# Nanobody mutants against a Pasteurellaceae DinI family protein

The target is a DinI family protein from Pasteurellaceae, or possibly one domain of it: MMQQSIDLALLKPQSIKEPQFLKAIAIVEEKLKQEYPNAIVRVRQSPSMSGLSVFGFGKNGRKEIEFFLENLFNDSYLFDEY

The starting nanobody, numbered sequentially rather than by an antibody scheme, is: QVQLQESGGGLVQAGGSLRLSCAASGNPIGRYEVGWYRQAPGKEREFVAAIDSRGYTYYADSVKGRFTISRDNAKNTVYLQMNSLKPEDTAVYYCASGFNLYWGQGTQVTVSS

A model of the two together, with the target as the first chain:
């Protein structure tokens, strides 16, 4: 059985301070782990480029994970300025 | 799915002006920070300007006083007004939003001396 993995790297937006950003991406990581409990999930800050790497989910896995993330960001105020 | 489309690039002489547009679909443009980034050949992508959900603006030092970012929520669009353009502003310009998860395809700006 191929090990499933999700690696999401995000470039921090200008408007959010680093401690708040790190807290927000930890919540994203938790949500991904809950949705995909058999996957190794990492969500991290990238200094230069955002990127999503998906392995072990088959042909449409990346697209499914992109849709999950889109819904999470659209229905959440995780990243709003406080 | 959120999509971003840049427009307004082109060829302009030094000292000239251009206005870039970043049109969003699939999500309100004002929900997230929208940022402009640029990449010249052989260089790393660099931050240019951003506007956050509250309307606060942020600028790289190299463009302060020359570039102005603004948002029109009714048109779901962010603008980058670029004045006093210099050859070193030549680059592909990208907009990004959704916690920098979503990026446009880029629009070329070329400033001739």
């Amino acid at each position: 059985m191929m090990q499933q993995s999700i690696d999401l790297a995000l470039l921090k937006p200008q408007s959010i301070k680093e401690p708040q950003f790190l807290k927000a991406i930890a919540i994203v990581e938790e949500k991904l782990k809950q949705e995909y409990p058999n996957a190794i999930v990492r969500v991290r800050q990238s200094p230069s480029m955002s990127g999503l790497s998906v392995f072990g989910f088959g042909k449409n896995g990346r697209k499914e994970i992109e849709f999950f993330l889109e819904n999470l960001f659209n229905d959440s105020y995780l990243f709003d300025e406080y | 799915q959120v999509q971003l489309q840049e427009s307004g690039g082109g060829l302009v002489q030094a000292g000239g002006s251009l206005r870039l547009s970043c049109a969003a679909s699939g999500n309100p443009i004002g929900r997230y920070e929208v940022g402009w980034y640029r990449q010249a050949p052989g260089k790393e992508r660099e931050f240019v300007a951003a506007i956050d959900s509250r309307g606060y603006t942020y600028y790289a030092d190299s463009v302060k006083g020359r570039f102005t970012i603004s948002r029109d929520n009714a048109k779901n669009t962010v603008y980058l007004q670029m004045n006093s353009l210099k050859p070193e502003d030549t680059a592909v310009y990208y907009c990004a939003s959704g916690f920098n998860l979503y990026w446009g395809q880029g629009t070329q700006v070329t400033v001739s001396s």

All structures and binding effects described here are predicted by computation, and none has been measured in the laboratory.

## G26F + L101S

The G26F + L101S mutant underperforms the starting design in silico. In the binder's CDR3, L101 rests against a hydrophobic patch formed by target L10, L69 and F73. The small, polar serine leaves that patch for target S50. The pose shifts, and the binder's N100 loses its hydrogen bonds to target L11 and S50. Position 26 in CDR1 has no steady contact as either residue, so the missing leucine is the likelier cause.

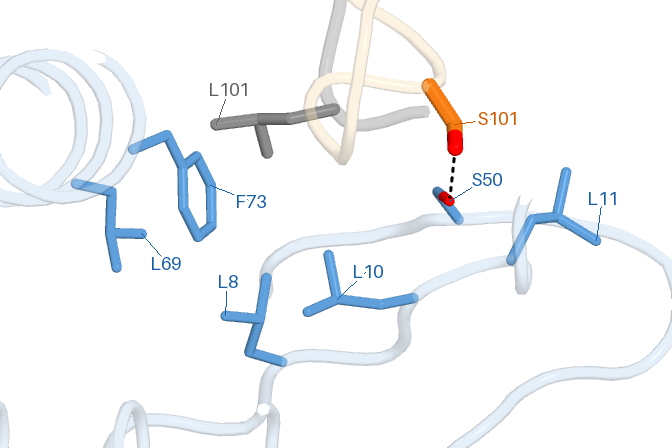
L101S near target L10, S50, L69 and F73, with the old side chain gray, the new one orange and the target's residues blue. These views use one predicted model apiece and draw its polar contacts as dashes; only those that persist from model to model count as bonds in the text.

## D52N + N100L

D52N + N100L is predicted to be severely damaging. In the starting design, CDR2 residue D52 lies against target S15, while CDR3 residue N100 hydrogen-bonds to the backbone of target L11 and, through its own backbone, to S50. The mutant cannot be placed reliably on the target. Leucine has no polar group to replace the asparagine's side-chain bond, which may matter, but the two changes are not separated here.

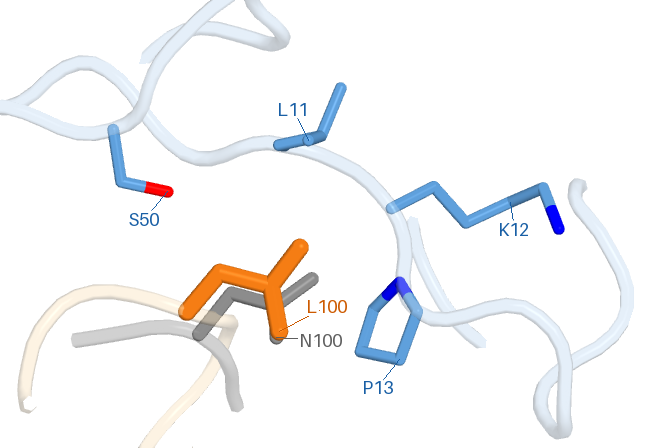
N100L beside target L11, K12, P13 and S50.

## R31Y

With R31Y, predicted binding is essentially unchanged. The CDR1 arginine touches target N74 and hydrogen-bonds to its backbone; tyrosine keeps the contact without the bond. The binder's Y32 also loses a bond to the backbone of target F73, while its Q1 gains one to target E66. The arginine's bond appears dispensable, and the starting design remains the current lead.

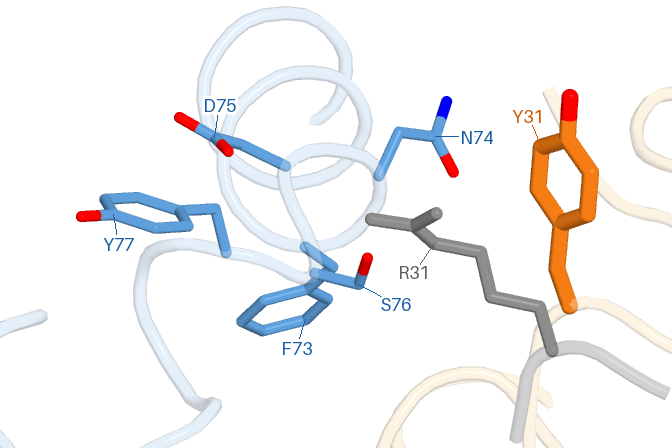
R31Y alongside target F73, N74 and D75.

## L101G

L101G is expected to reduce affinity sharply. Glycine removes the whole side chain that meets target L10, L69 and F73, and no dependable binding mode remains. This single change shows how much the model relies on position 101, probably because leucine covers a nonpolar surface, although glycine may also loosen CDR3.

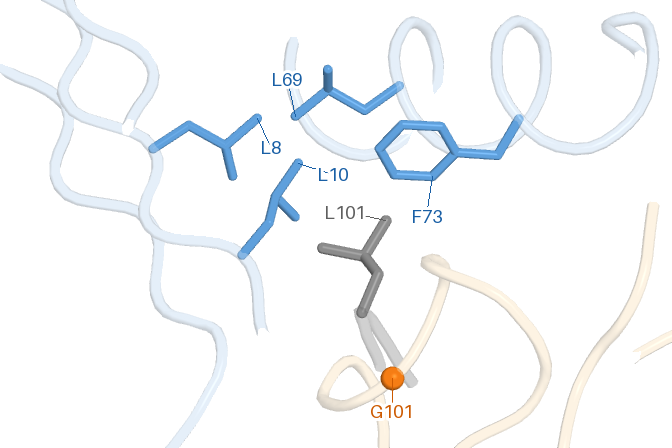
L101G facing target L8, L10, L69 and F73.

## Y58D

Y58D is predicted to be tolerated, with no clear gain. The CDR2 tyrosine lies against target Q14 and S15, whereas the shorter aspartate only grazes Q14. Elsewhere, binder N27 and Y32 gain hydrogen bonds to target E70 and N74, respectively, and binder F99 slips off target A24. The ring at 58 seems to contribute little that cannot be made up, and the current lead stays as it is.

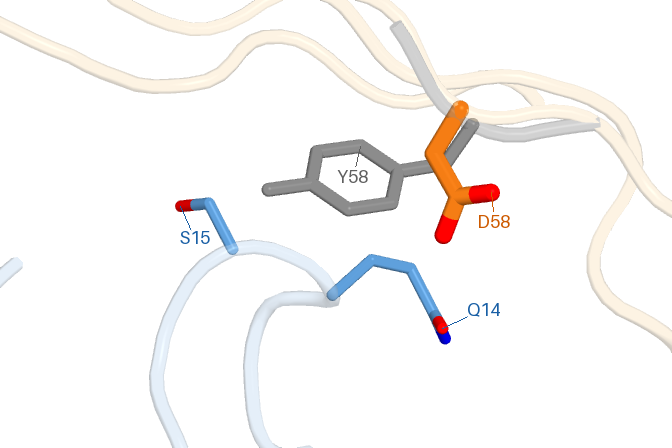
Y58D next to target Q14 and S15.

## E33F + G98S

Predicted binding is greatly reduced for E33F + G98S. The binder's E33, in CDR1, sits against target P13 and Q14 and hydrogen-bonds to the backbone of Q14 and S15 and to the S15 side chain. A carboxylate suits such a cluster of donors, and phenylalanine cannot stand in for it. G98, in CDR3, only brushes target F73. The mutant has no trustworthy placement; the lost glutamate is the natural suspect, though serine's share is unknown.

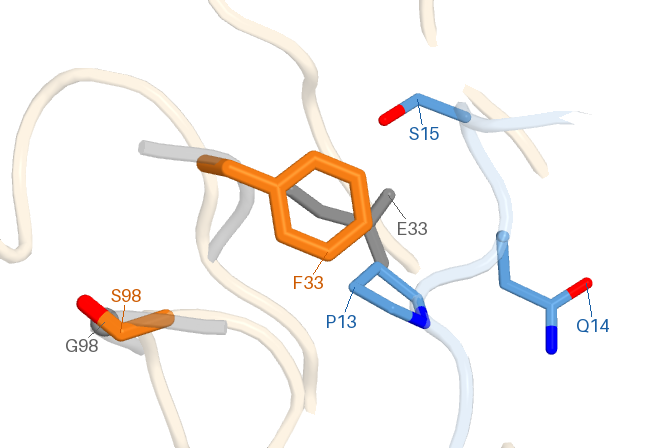
E33F + G98S laid onto the starting design's pose, with target P13, Q14 and S15.

## G30S + Y58N

G30S + Y58N performs about as well as the current lead in silico and is not carried forward. CDR1 position 30 makes no lasting contact before or after. Like aspartate, asparagine at 58 gives up target S15 and scarcely reaches Q14, and the same bonds appear from binder N27 and Y32 to target E70 and N74. Again, the aromatic ring looks optional.

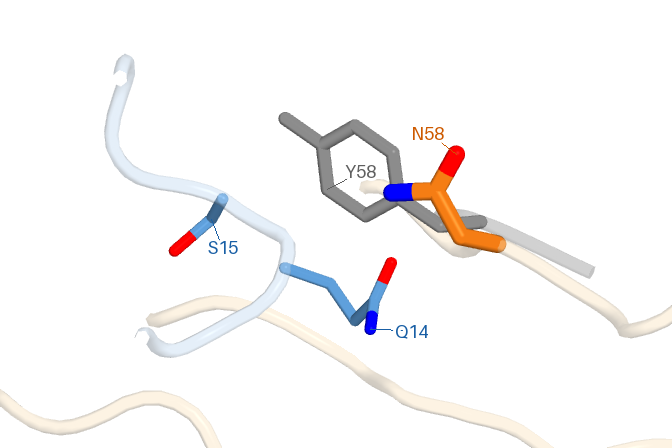
Y58N beside target Q14 and S15.

## Y32F + S53R

Y32F + S53R outperforms the starting design in silico and becomes the current lead. In CDR1, removing the tyrosine hydroxyl costs the hydrogen bonds to the backbone of target F73 and N74, but the ring stays against F73 and F79. In CDR2, S53 has no steady partner, whereas arginine reaches the backbone of target D80 and leans on Y82.

A long, positive side chain suits this acidic tail of the target, and a plain phenyl ring suits the aromatic patch. Either change, or both, could account for the gain.

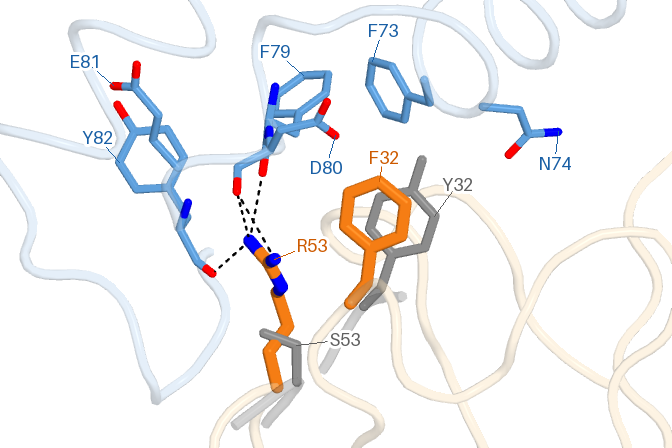
Y32F + S53R with target F73, N74, F79, D80, E81 and Y82.

## F99I + Y102K

The CDR3 pair F99I + Y102K is expected to reduce affinity. In the current lead, F99 nestles among target P13, I16, F21, A24, F73 and F79; isoleucine reaches only F73 and F79, suggesting that it is too small for this pocket. Y102 lies against target E70, but lysine finds no stable contact despite its complementary charge. Binder V2 also lets go of E70, and binder N27 loses its bond to target N74. Both changes remove contacts, so neither can be singled out.

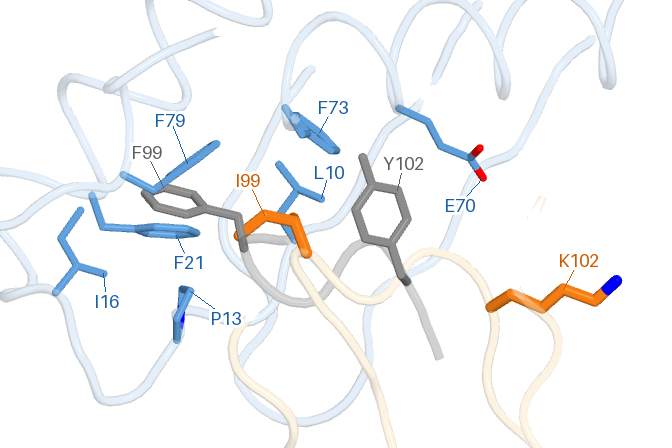
F99I + Y102K among target P13, I16, F21, E70, F73 and F79.

## L101T

L101T underperforms the current lead in silico. Threonine still touches target L10 and F73 but no longer reaches L69. Keeping part of the patch covered may explain why it does less harm than glycine did, yet a short, partly polar side chain appears a poor substitute for leucine.

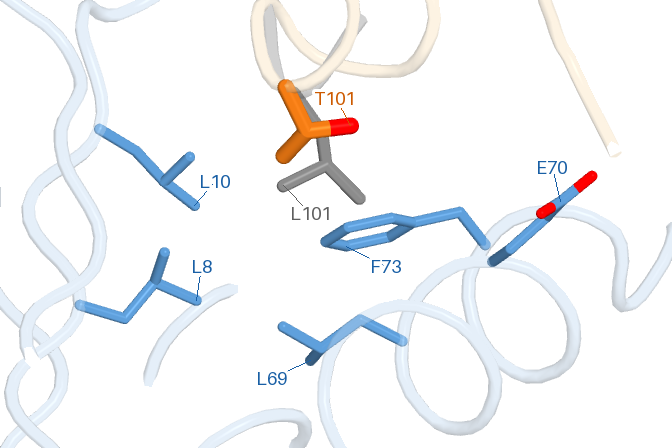
L101T against target L10, L69 and F73.

## E33T + D52Y

E33T + D52Y is predicted to be highly damaging. Both binder positions face the target's P13–S15 loop, and the model no longer settles on a convincing complex. Threonine lacks the reach and charge of E33, while tyrosine puts a large ring where D52 meets target S15. Either could disturb the fit to this loop.

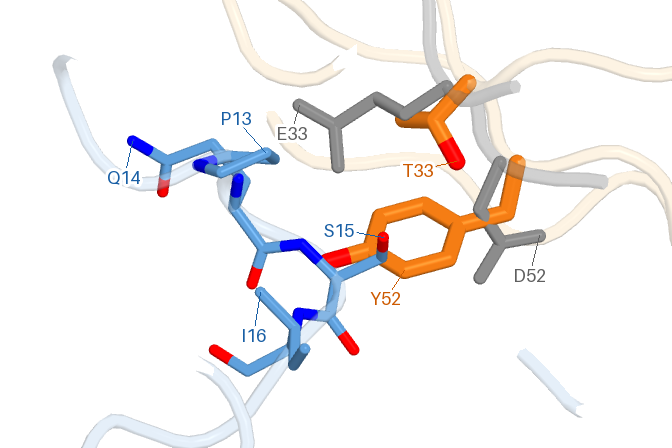
E33T + D52Y laid onto the current lead's pose, near target P13, Q14, S15 and I16.

## G98T

G98T is expected to enhance affinity, and it joins Y32F + S53R in the current lead. Threonine, like glycine, makes only glancing contact with target F73. Binder F32 gains contact with target N74, while binder V2 loses its hold on target E70 and binder N100 no longer nestles against target L11. These contacts do not readily explain the gain. One possibility is that the β-branched residue stiffens the base of CDR3.

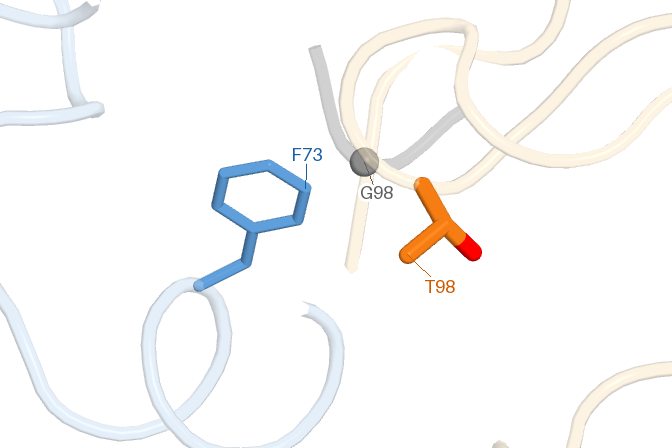
G98T near target F73.

## D52Y

On its own, D52Y greatly reduces predicted binding. The aspartate's contact with target S15 looks modest, yet with tyrosine there the binder has no well-defined position. The ring may crowd the target loop, or the lost charge may matter. This change could have been enough to undo E33T + D52Y, so that mutant says little about threonine at 33.

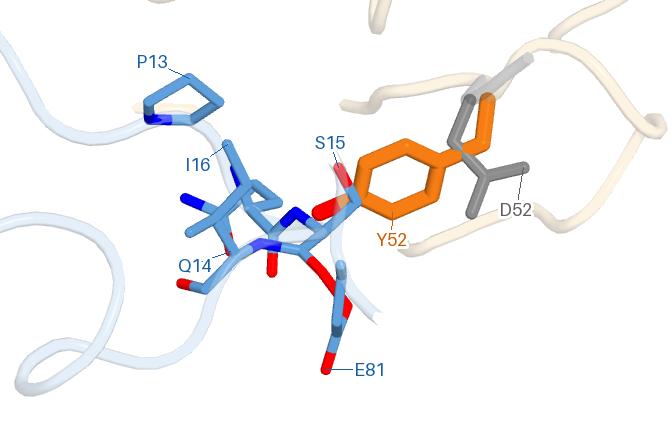
D52Y laid onto the current lead's pose, with target Q14, S15, I16 and E81.

## E33R + L101P

E33R + L101P underperforms by a wide margin in silico, and its docking is uncertain. Arginine presents hydrogen-bond donors to target Q14 and S15, where glutamate offers acceptors. Proline replaces the leucine that meets target L69 and F73 in the current lead, and it constrains the CDR3 backbone. Both are plausible causes.

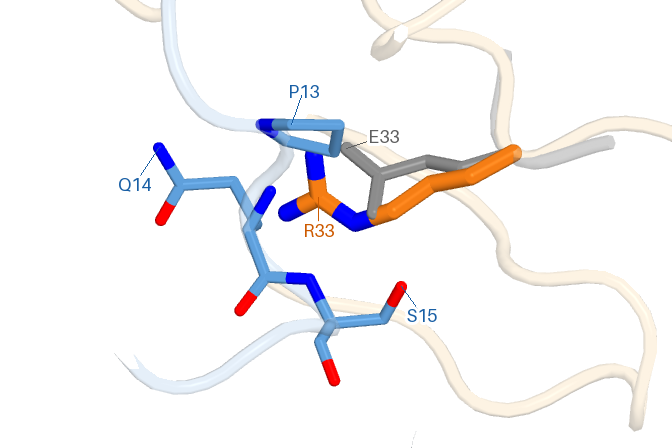
E33R laid onto the current lead's pose, facing target P13, Q14 and S15.

## N27R + F32Y

Predicted binding is reduced with N27R + F32Y, both in CDR1. N27 only skims target E70 and N74, whereas arginine forms a salt bridge with E70. The restored tyrosine stays against target F73 and hydrogen-bonds to the side chain and backbone of N74. The contacts look richer and do not explain the loss; exposed polar bonds may simply fail to repay the cost of displacing water. The result is compatible with a preference for phenylalanine at 32 but does not isolate it.

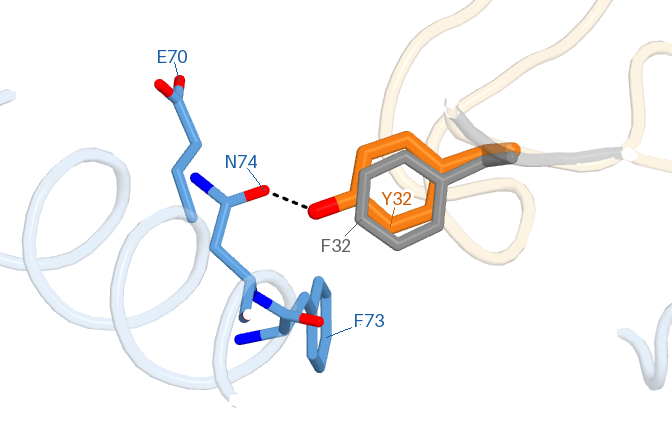
F32Y beside target E70, F73 and N74.

## F32W + E33N

F32W + E33N is expected to reduce affinity substantially, and no credible arrangement of the complex emerges. Tryptophan may be too bulky where F32 meets target F73 and N74. Asparagine can hydrogen-bond, but it is neutral and shorter than glutamate, so it may not reproduce the bonds to target Q14 and S15. Their effects cannot be told apart.

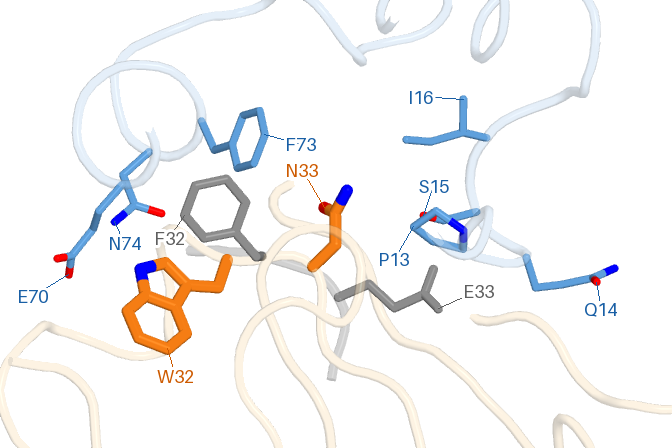
F32W + E33N with target P13, Q14, S15, F73 and N74.

## E33H

The single change E33H is predicted to be severely damaging. Histidine is polar, but its ring has neither the shape nor the negative charge of the glutamate that grips target Q14 and S15, and the binder's placement becomes unreliable. This isolates position 33 and supports the idea that losing E33 contributes to the poor predictions for the paired changes.

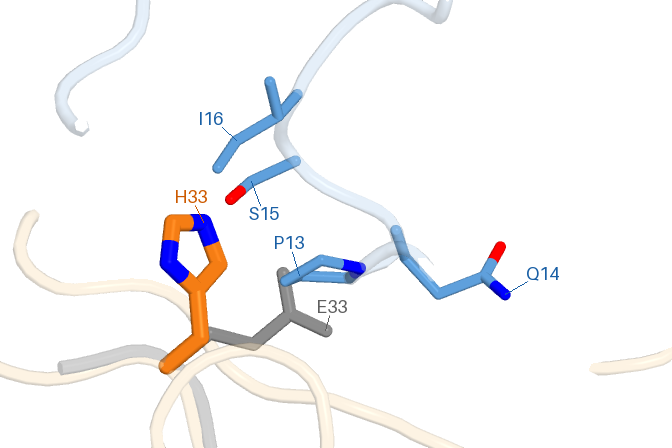
E33H laid onto the current lead's pose, near target P13, Q14, S15 and I16.

## R31I + T98R

R31I + T98R falls far behind the current lead in silico. Position 31 only grazes target N74 with either residue, and arginine at 98 trades a faint contact with target F73 for one with F79. The larger differences lie elsewhere: binder F32, A50 and W103 lose contact with target F73, Q14 and L11, respectively. Since position 31 accepted tyrosine earlier, a long, charged residue at 98 unsettling the interface is the likelier explanation, though an unproven one.

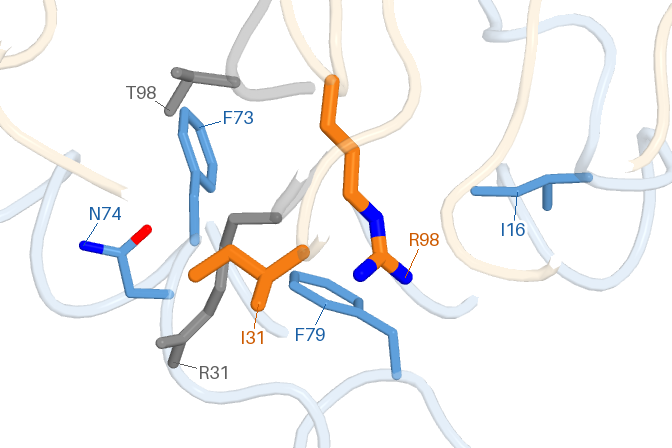
R31I + T98R around target I16, F73, N74 and F79.

## R31Y + D52N

For R31Y + D52N, predicted binding is reduced. Tyrosine, like arginine, hardly touches target N74. Asparagine at 52 loosens the contact with target S15 and just reaches E81. R31Y was neutral in the starting design, which points to D52N and a preference for aspartate. The complex still forms in the model, hinting that N100L contributed to the much larger loss with D52N + N100L, although the backgrounds differ.

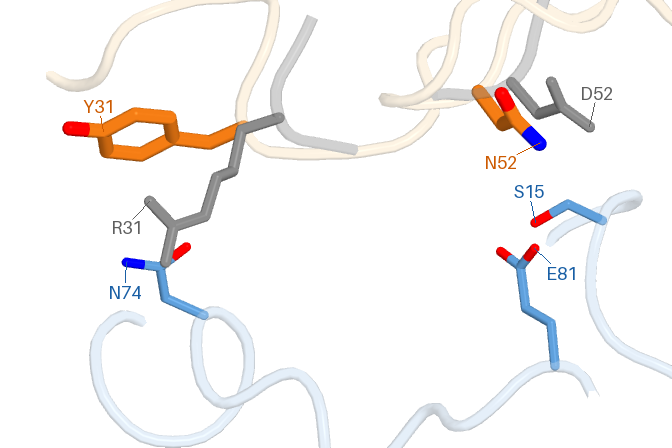
R31Y + D52N near target S15, N74 and E81.

## Y32F + S53R + G98T

The best design overall carries Y32F + S53R + G98T. It outperforms the starting nanobody in silico, and its interface is predicted with moderate confidence. In this model, the binder's R53 forms a salt bridge with target D80.

Its sequence is: QVQLQESGGGLVQAGGSLRLSCAASGNPIGRFEVGWYRQAPGKEREFVAAIDRRGYTYYADSVKGRFTISRDNAKNTVYLQMNSLKPEDTAVYYCASTFNLYWGQGTQVTVSS

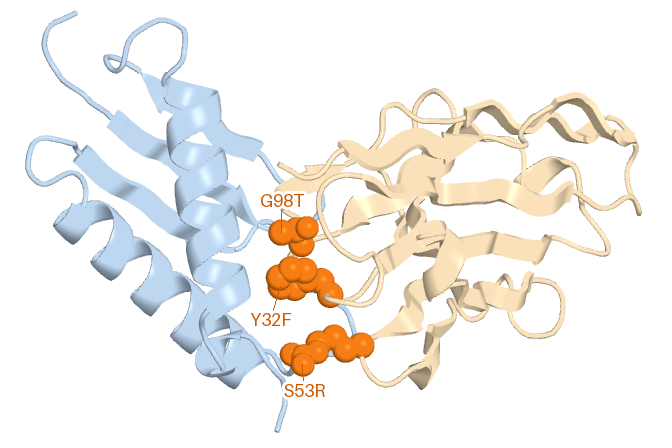
The whole final complex, with the target pale blue, the binder pale orange and the side chains of Y32F + S53R + G98T as orange spheres.

## What the target wants from a binder

The predictions favor a binder that pairs hydrophobic CDR3 side chains with a precise polar grip on the target's P13–S15 loop. The best-supported choices, each tested by single changes, are leucine at 101 against target L69 and F73, glutamate at 33 bonded to target Q14 and S15, and aspartate at 52 beside target S15. Paired changes also suggest keeping F99 in the pocket lined by target I16, F21, A24, F73 and F79, N100 bonded to the backbone of target L11, and Y102 against target E70.

Around that core, the models favor threonine over glycine at 98, and the combination of phenylalanine at 32, against target F73, with arginine at 53, reaching the acidic tail. Binder position 58 accepts smaller polar residues, and positions 30 and 31 appear to have some freedom.

The predictions argue against shrinking L101, replacing E33, putting a bulky ring at 52 and, less certainly, placing arginine at 98. They also caution against judging a change by its new polar contacts alone: N27R + F32Y adds a salt bridge and hydrogen bonds, yet is predicted to bind less well.